The target is an acyl carrier protein from Pseudomonadota.

Target sequence: MSTTETLVRDFIATTFPSEDGSDHPADASLLEGGVIDSIGVLTLVTWIEEAFGFTVEDEDVLPENLDSIASIVAYIDRKQYEAGQAA

Starting nanobody, numbered sequentially along the chain: QVQLVESGGGLVQAGGSLRLSCAASGSISSTNVMGWYRQAPGKQRELVAAINRGGIAIYADSVKGRFTISRDNAKNTVYLQMNSLKPGDTAVYYCNLAVLVGGRLEHYWGQGTQVTVSS

Every verdict on binding is a prediction drawn from a modelled interface, so structures and outcomes alike are computed rather than measured.

## Round 1: H107→E

The binder's H107, in CDR3, just grazes the target's I39. Does H107→E compromise binding?

Yes, predicted binding is compromised. The variant cannot be placed reliably on the target, so there are no new contacts to read. The target is rich in acidic residues, which may make an added negative charge unwelcome here. The starting design remains the running best.

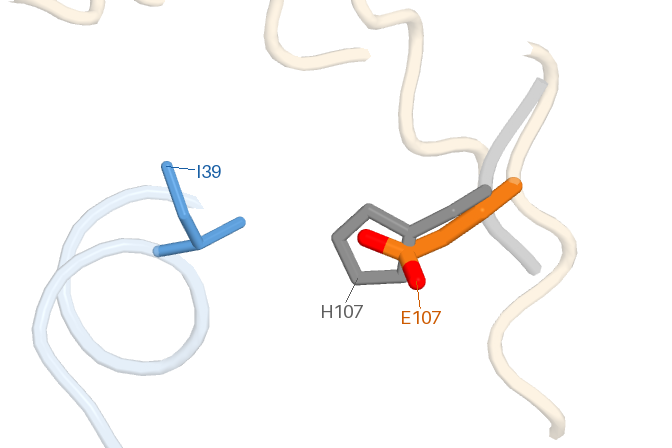
H107→E is laid onto the earlier design's pose, with the old side chain in gray, the new one in orange and the target's I39 in blue. Dashes in these pictures mark polar contacts in a single prediction; the text counts only contacts that most of the models share.

## Round 2: S30→A

In CDR1, the binder's S30 makes only glancing contact with the target's T46 and E50. What affinity change would you expect from S30→A?

None to speak of is predicted, and the replacement is not kept. A30 skims the same two residues, which suggests that the serine hydroxyl contributes little in this design.

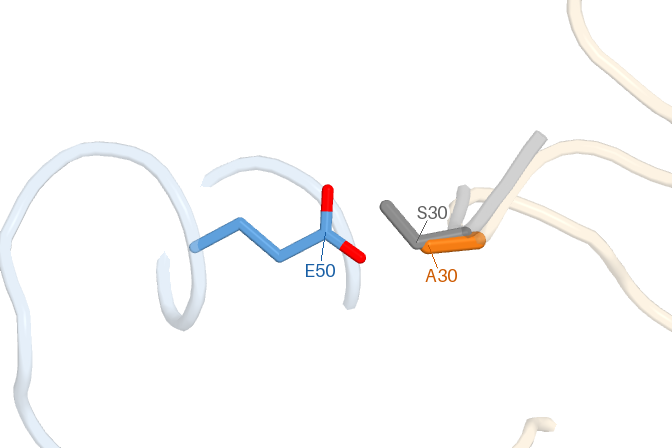
S30→A is shown with the target's E50.

## Round 3: A98→P/G103→P

Both positions lie in the binder's CDR3. A98 brushes the target's I39, while G103 uses its backbone to hydrogen-bond with the target's T15. Where does A98→P/G103→P stand relative to the running best?

Far behind in predicted binding, with no dependable pose. Proline restricts the backbone and has no amide hydrogen to donate, so it could disrupt the pairing with T15 or distort the base of the loop. Either replacement could be responsible.

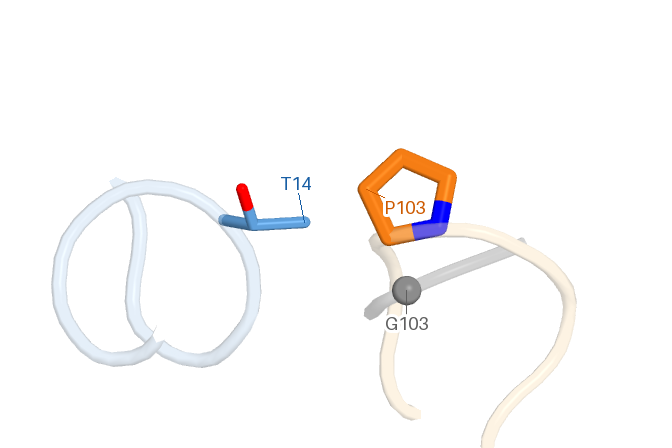
G103→P is laid onto the earlier design's pose, near the target's T14.

## Round 4: I56→E

The binder's I56, in CDR2, rests against the target's L42, V56 and V61. Is binding weakened by I56→E?

Yes, it is predicted to weaken. The variant's placement is uncertain, but the old contacts suggest a reason: a carboxylate would give up favorable interactions with water to sit among three nonpolar side chains that offer nothing comparable.

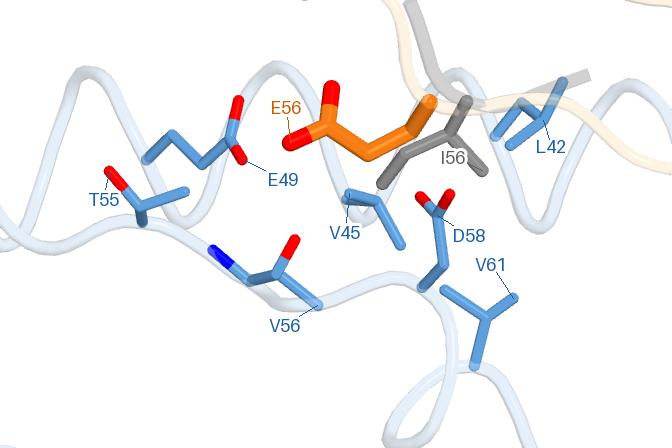
I56→E is shown amid target residues including L42, V45, V56 and V61.

## Round 5: R53→I

The binder's R53, also in CDR2, forms a salt bridge with the target's E50. How is affinity expected to change with R53→I?

Hardly at all in the prediction, so the running best stays. I53 only grazes the target's T46, and the binder's T31 loses its contact with the target's W47. The salt bridge seems dispensable in this setting, though the contacts do not show what offsets its loss.

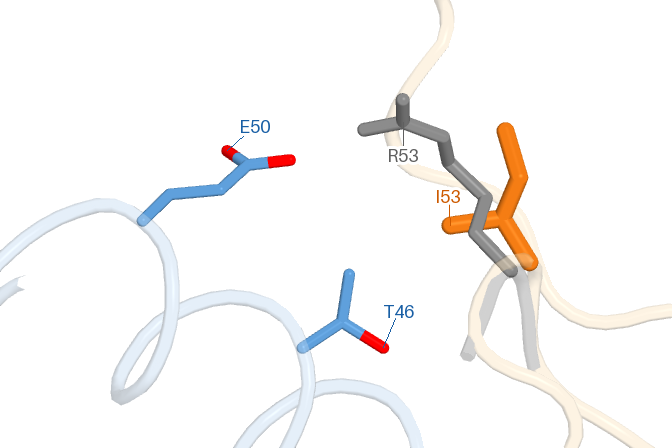
R53→I is shown with the target's T46 and E50.

## Round 6: T31→I

In CDR1, the binder's T31 lies against the target's T46 and W47. Where would you place T31→I relative to the running best?

Far ahead in predicted binding, and it becomes the new running best. I31 keeps both contacts and also reaches the target's E50. Elsewhere, the binder's R53 settles against the target's T46, while its L105 loses contact with the target's T43. Exchanging a hydroxyl for a larger hydrocarbon branch probably covers this helical surface better, especially beside the tryptophan ring.

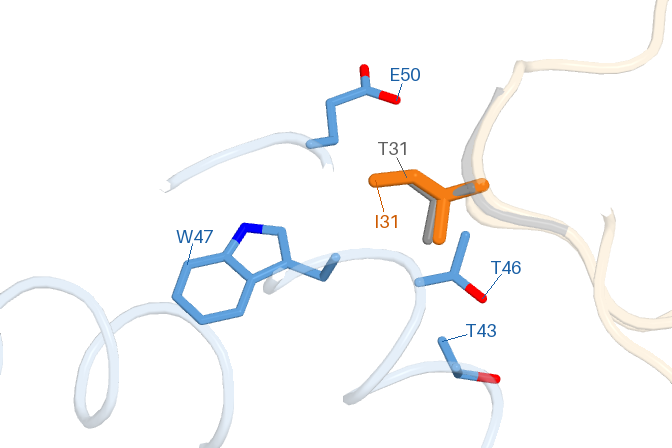
T31→I is shown with the target's T43, T46, W47 and E50.

## Round 7: I56→L/H107→D

The binder's I56 sits on the target's L42, V56 and V61, and its H107 lightly meets the target's I39. Does I56→L/H107→D cost any binding?

It does, by the prediction. L56 contacts the target's L42, V45, D58 and V61, D107 finds no lasting partner, and the binder's L100 comes away from the target's T43. The acid is the likelier culprit, given round 1, but this pair does not separate the two effects.

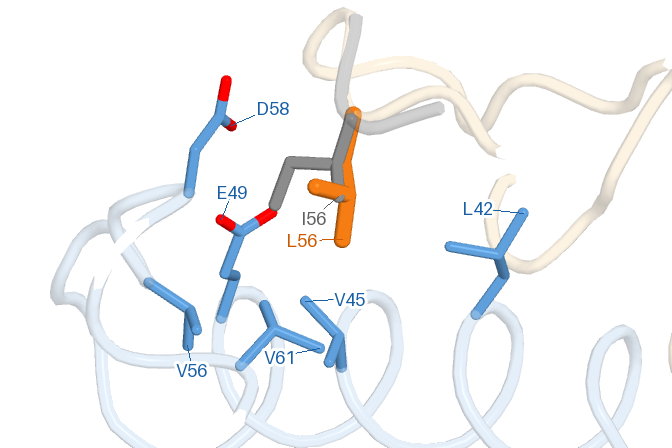
I56→L is shown among target residues including L42, V45, D58 and V61.

## Round 8: S30→N/A98→H

In the running best, the binder's S30 now hydrogen-bonds to the target's E50, and its A98 still brushes the target's I39. What should happen to affinity with S30→N/A98→H?

A large decrease is predicted. N30 merely skims the target's T46 and E50, and the binder's R53 slips off T46. H98 and the binder's A50 both come to press on I39, so added contacts are no guarantee of improvement. Histidine may crowd the base of CDR3, though its effect is mixed with that of N30.

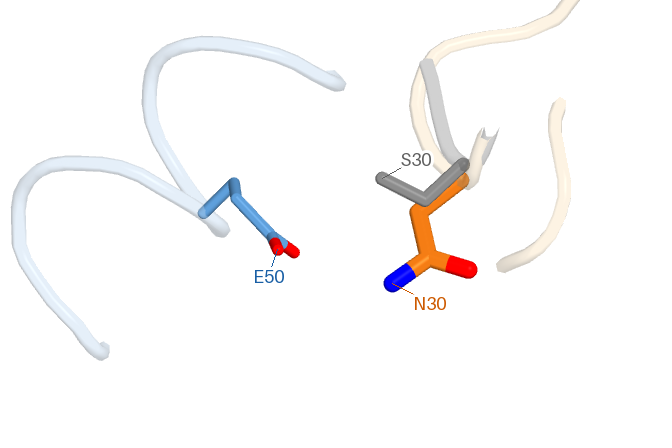
S30→N is shown with the target's E50.

## Round 9: N52→T/I56→L

In the binder's CDR2, N52 hydrogen-bonds to the target's T46, and I56 covers the target's L42, V56 and V61. How does N52→T/I56→L compare with the running best?

The two are about level in predicted binding, and neither replacement is kept. T52 leans on L42, and L56 meets the target's L42, V45, D58 and V61. The binder's I31 and R53 lose their packing against the target's E50 and T46, respectively. The gains and losses may roughly cancel.

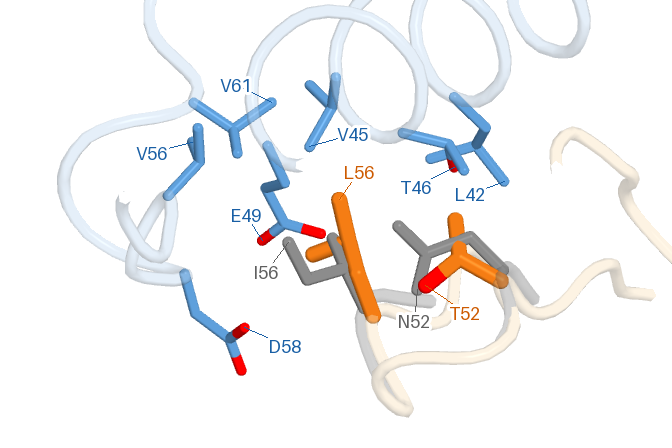
N52→T/I56→L is shown with target residues including L42, V45, T46 and V61.

## Round 10: N52→T

Here N52→T comes alone, replacing the binder side chain that hydrogen-bonds to the target's T46. Is binding compromised?

No, predicted binding is intact, though the running best is not displaced. T52 again rests on the target's L42, while the binder's I56 loses L42 and its R53 loses T46. A small neutral residue can apparently trade the hydrogen bond for packing. Comparison with round 9 also suggests that leucine at binder position 56 makes little difference.

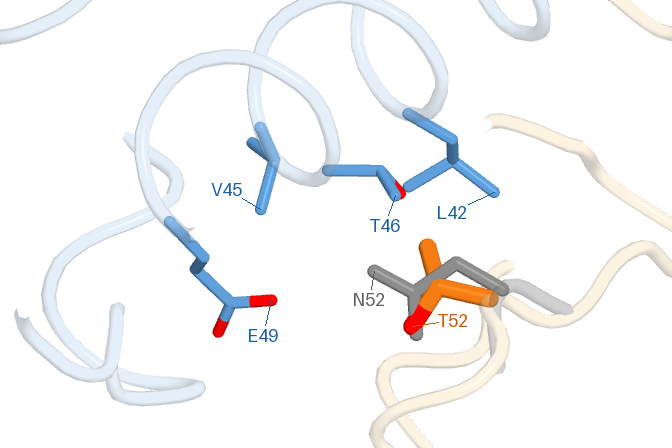
N52→T is shown with the target's L42, V45, T46 and E49.

## Round 11: S30→H/I56→V

The binder's S30 hydrogen-bonds to the target's E50, and its I56 spans the target's L42, V56 and V61. What is the expected affinity change for S30→H/I56→V?

A decrease is expected. H30 only grazes E50, and the new valine reaches L42 alone. The binder's L105 regains the target's T43, but its R53 leaves the target's T46. Valine may be too short to span the nonpolar patch, although the histidine could share the blame.

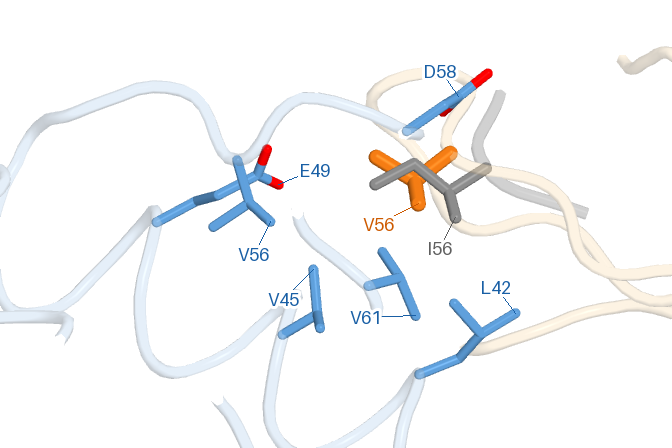
I56→V is shown with target residues including L42, V56 and V61.

## Round 12: N52→D

N52→D puts an acid of nearly the same shape in place of the binder amide that bonds to the target's T46. Where does this variant stand against the running best?

Far behind, as modelled. D52 lies close to the target's E49, and the binder's R53 no longer rests on T46. Since threonine is tolerated here without the hydrogen bond, repulsion between the two negative charges is the likelier explanation.

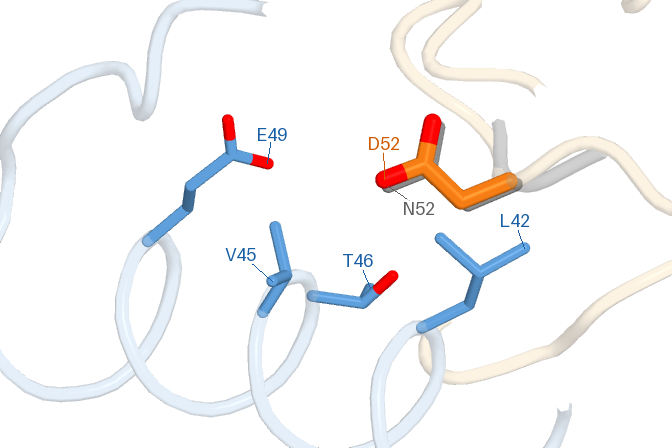
N52→D is shown with the target's L42, V45, T46 and E49.

## Round 13: R53→N

In the running best, the binder's R53 lies along the target's T46 and forms a salt bridge with its E50. Does R53→N impair binding?

Yes, computed binding falls. N53 holds no consistent contact with the target. Lost charge alone is an incomplete explanation, because isoleucine is tolerated in round 5. Short, polar asparagine may lack useful nonpolar bulk, or arginine may matter more now that the binder carries I31.

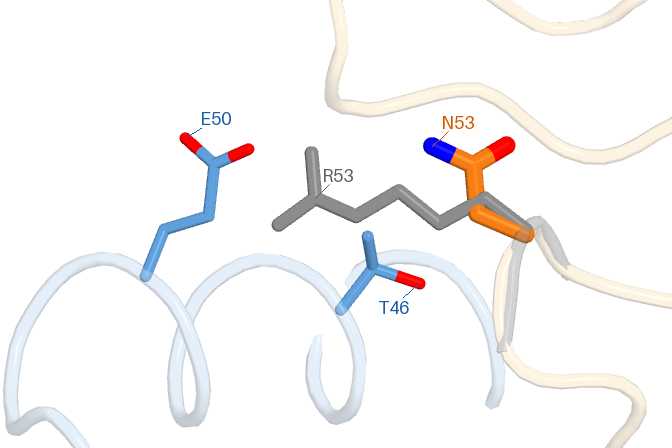
R53→N is shown with the target's T46 and E50.

## Round 14: I56→L/H107→E

The binder's I56 touches the target's L42, V56 and V61, while its H107 is at the edge of the target's I39. What change in affinity do you expect for I56→L/H107→E?

The prediction is a decrease. L56 again meets the target's L42, V45, D58 and V61, and E107 has no stable partner. The binder's L105 gains packing on the target's T15 as its L100 loses the target's T43. Glutamate is the probable cause, since it is unfavorable alone and the leucine appears neutral.

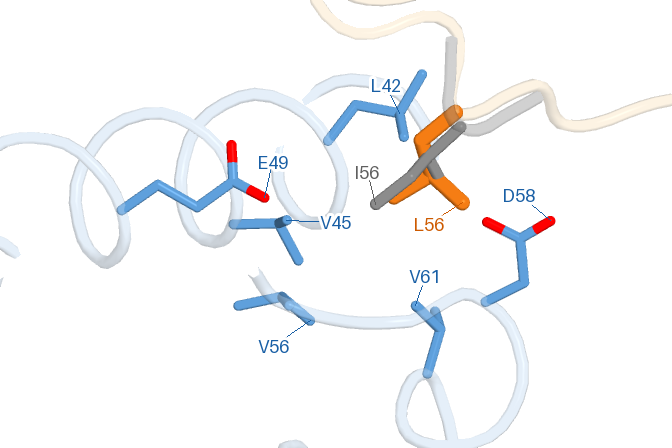
I56→L is shown with target residues including L42, V45, D58 and V61.

## Round 15: V33→W/I58→S

The binder's V33, in CDR1, nestles against the target's I39 and L42, and its I58, in CDR2, against the target's S38 and L42. Where does V33→W/I58→S land relative to the running best?

Far behind in predicted binding, and no trustworthy pose emerges. Tryptophan may be too large for the space valine occupies, while serine removes nonpolar surface next to L42. Either or both could account for the drop.

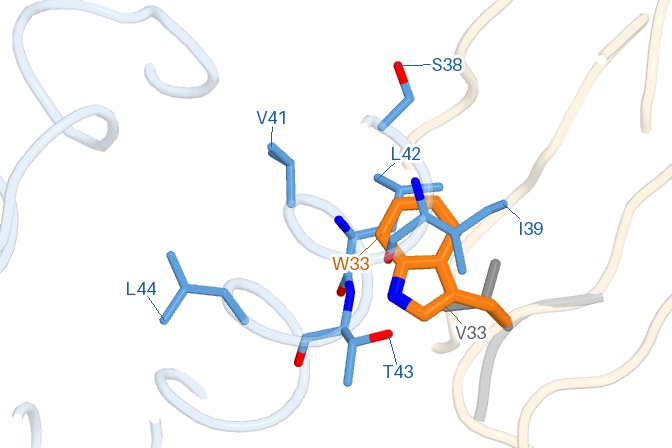
V33→W is laid onto the earlier design's pose, with target residues including I39, L42 and T43.

## Round 16: S30→G/I58→M

The binder's S30 hydrogen-bonds to the target's E50, and its I58 lies on the target's S38 and L42. Does S30→G/I58→M compromise binding?

It doesn't; it is predicted to strengthen it, and both replacements join I31 in the running best. G30 has no persistent target contact, while M58 keeps S38 and L42 and adds the target's V41. The binder's I31 and L105 both gain contact with the target's T43. Methionine's longer, flexible chain may fit the helix better, and glycine may let CDR1 settle, but neither is tested alone.

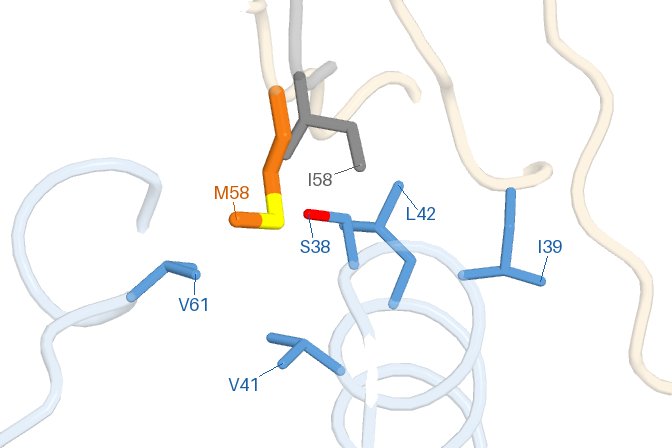
I58→M is shown with target residues including S38, V41 and L42.

## Round 17: G103→R

The binder's G103 hydrogen-bonds to the target's T15, in part backbone to backbone. What is the expected effect of G103→R on affinity?

A predicted decrease. R103 forms a salt bridge with the target's D10 and leans on its T14, and the binder's L100 reaches the target's F11. Yet although hydrogen bonding to T15 persists, the backbone-to-backbone link is gone. Glycine probably permits a loop shape that is worth more than these added contacts.

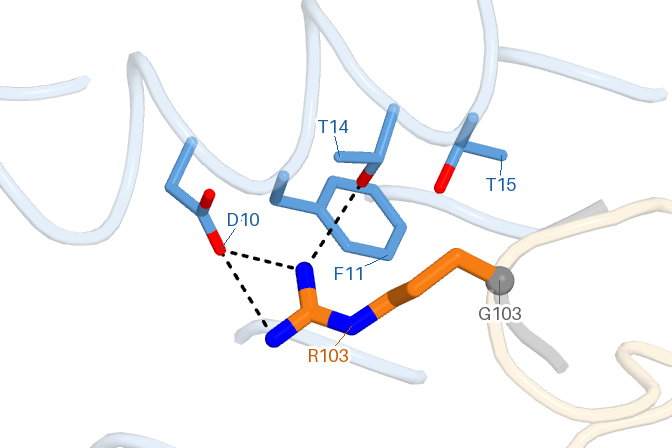
G103→R is shown with the target's D10, F11, T14 and T15.

## Round 18: I51→V/N52→D

In the binder's CDR2, I51 scarcely reaches the target's L42, and N52 hydrogen-bonds to the target's T46. Where would you rank I51→V/N52→D against the running best?

Far behind in computed binding. V51 still skims L42, and D52 even keeps the bond to T46, but the binder's R53 and I56 lose their packing on the target's T46 and V56, respectively. Round 12 points to the negative charge as the likely cause, though the valine's share is unknown.

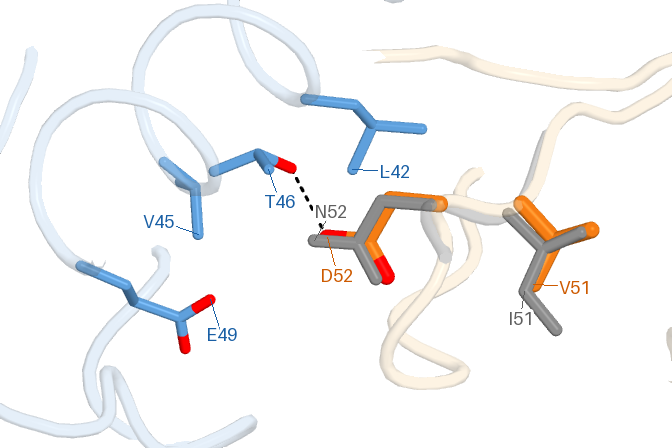
I51→V/N52→D is shown with the target's L42, V45, T46 and E49.

## Round 19: I56→L/M58→I

The binder's I56 now rests on the target's L42 and V56, and its M58 on the target's S38, V41 and L42. Does binding suffer with I56→L/M58→I?

Yes, predicted binding suffers, and the running best stays. L56 meets the target's L42, V45, D58 and V61, but I58 misses V41, and the binder's I31 loses the target's T43. Because the leucine looks neutral earlier, this hints that methionine contributes to the gain in round 16, without proving it.

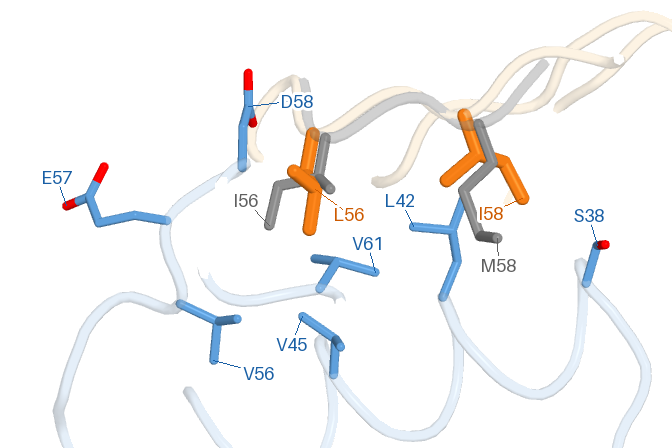
I56→L/M58→I is shown with target residues including S38, L42, V45 and V61.

## What this target wants

The best design overall is that of round 16, which carries S30→G/T31→I/I58→M. It is predicted to bind far better than the starting nanobody, and its interface is modelled with confidence.

Final sequence: QVQLVESGGGLVQAGGSLRLSCAASGSISGINVMGWYRQAPGKQRELVAAINRGGIAMYADSVKGRFTISRDNAKNTVYLQMNSLKPGDTAVYYCNLAVLVGGRLEHYWGQGTQVTVSS

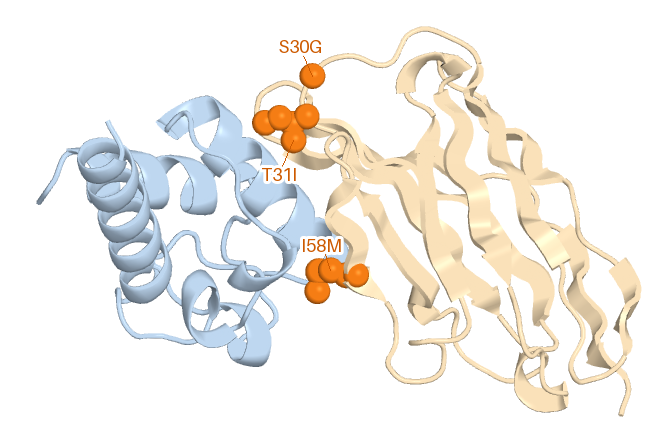
The whole final complex is shown with the target in pale blue, the binder in pale orange and the side chains that differ from the start as orange spheres.

The predictions favor nonpolar side chains of moderate size along the target helix from S38 to E50. The clearest case is isoleucine at binder position 31, against the target's T43, T46, W47 and E50. Around the target's L42, they favor keeping the binder's V33, with isoleucine or leucine at 56 and methionine at 58, the last as part of a pair with glycine at 30.

Among the binder's polar contacts, position 52 suits a small neutral residue, asparagine or threonine. Arginine at 53 pairs with the target's E50 and is preferred to asparagine, though isoleucine is tolerated in the starting design. In CDR3, glycine at 103 preserves the backbone pairing with the target's T15, while L100 and L105 cover the target's T43.

The predictions disfavor acids at binder positions 52, 56 and 107, and arginine at 103 despite its new salt bridge. They also caution against prolines in CDR3, bulky rings at 33 or 98, and shorter side chains at 56 or 58, although each of these is seen only alongside a second replacement.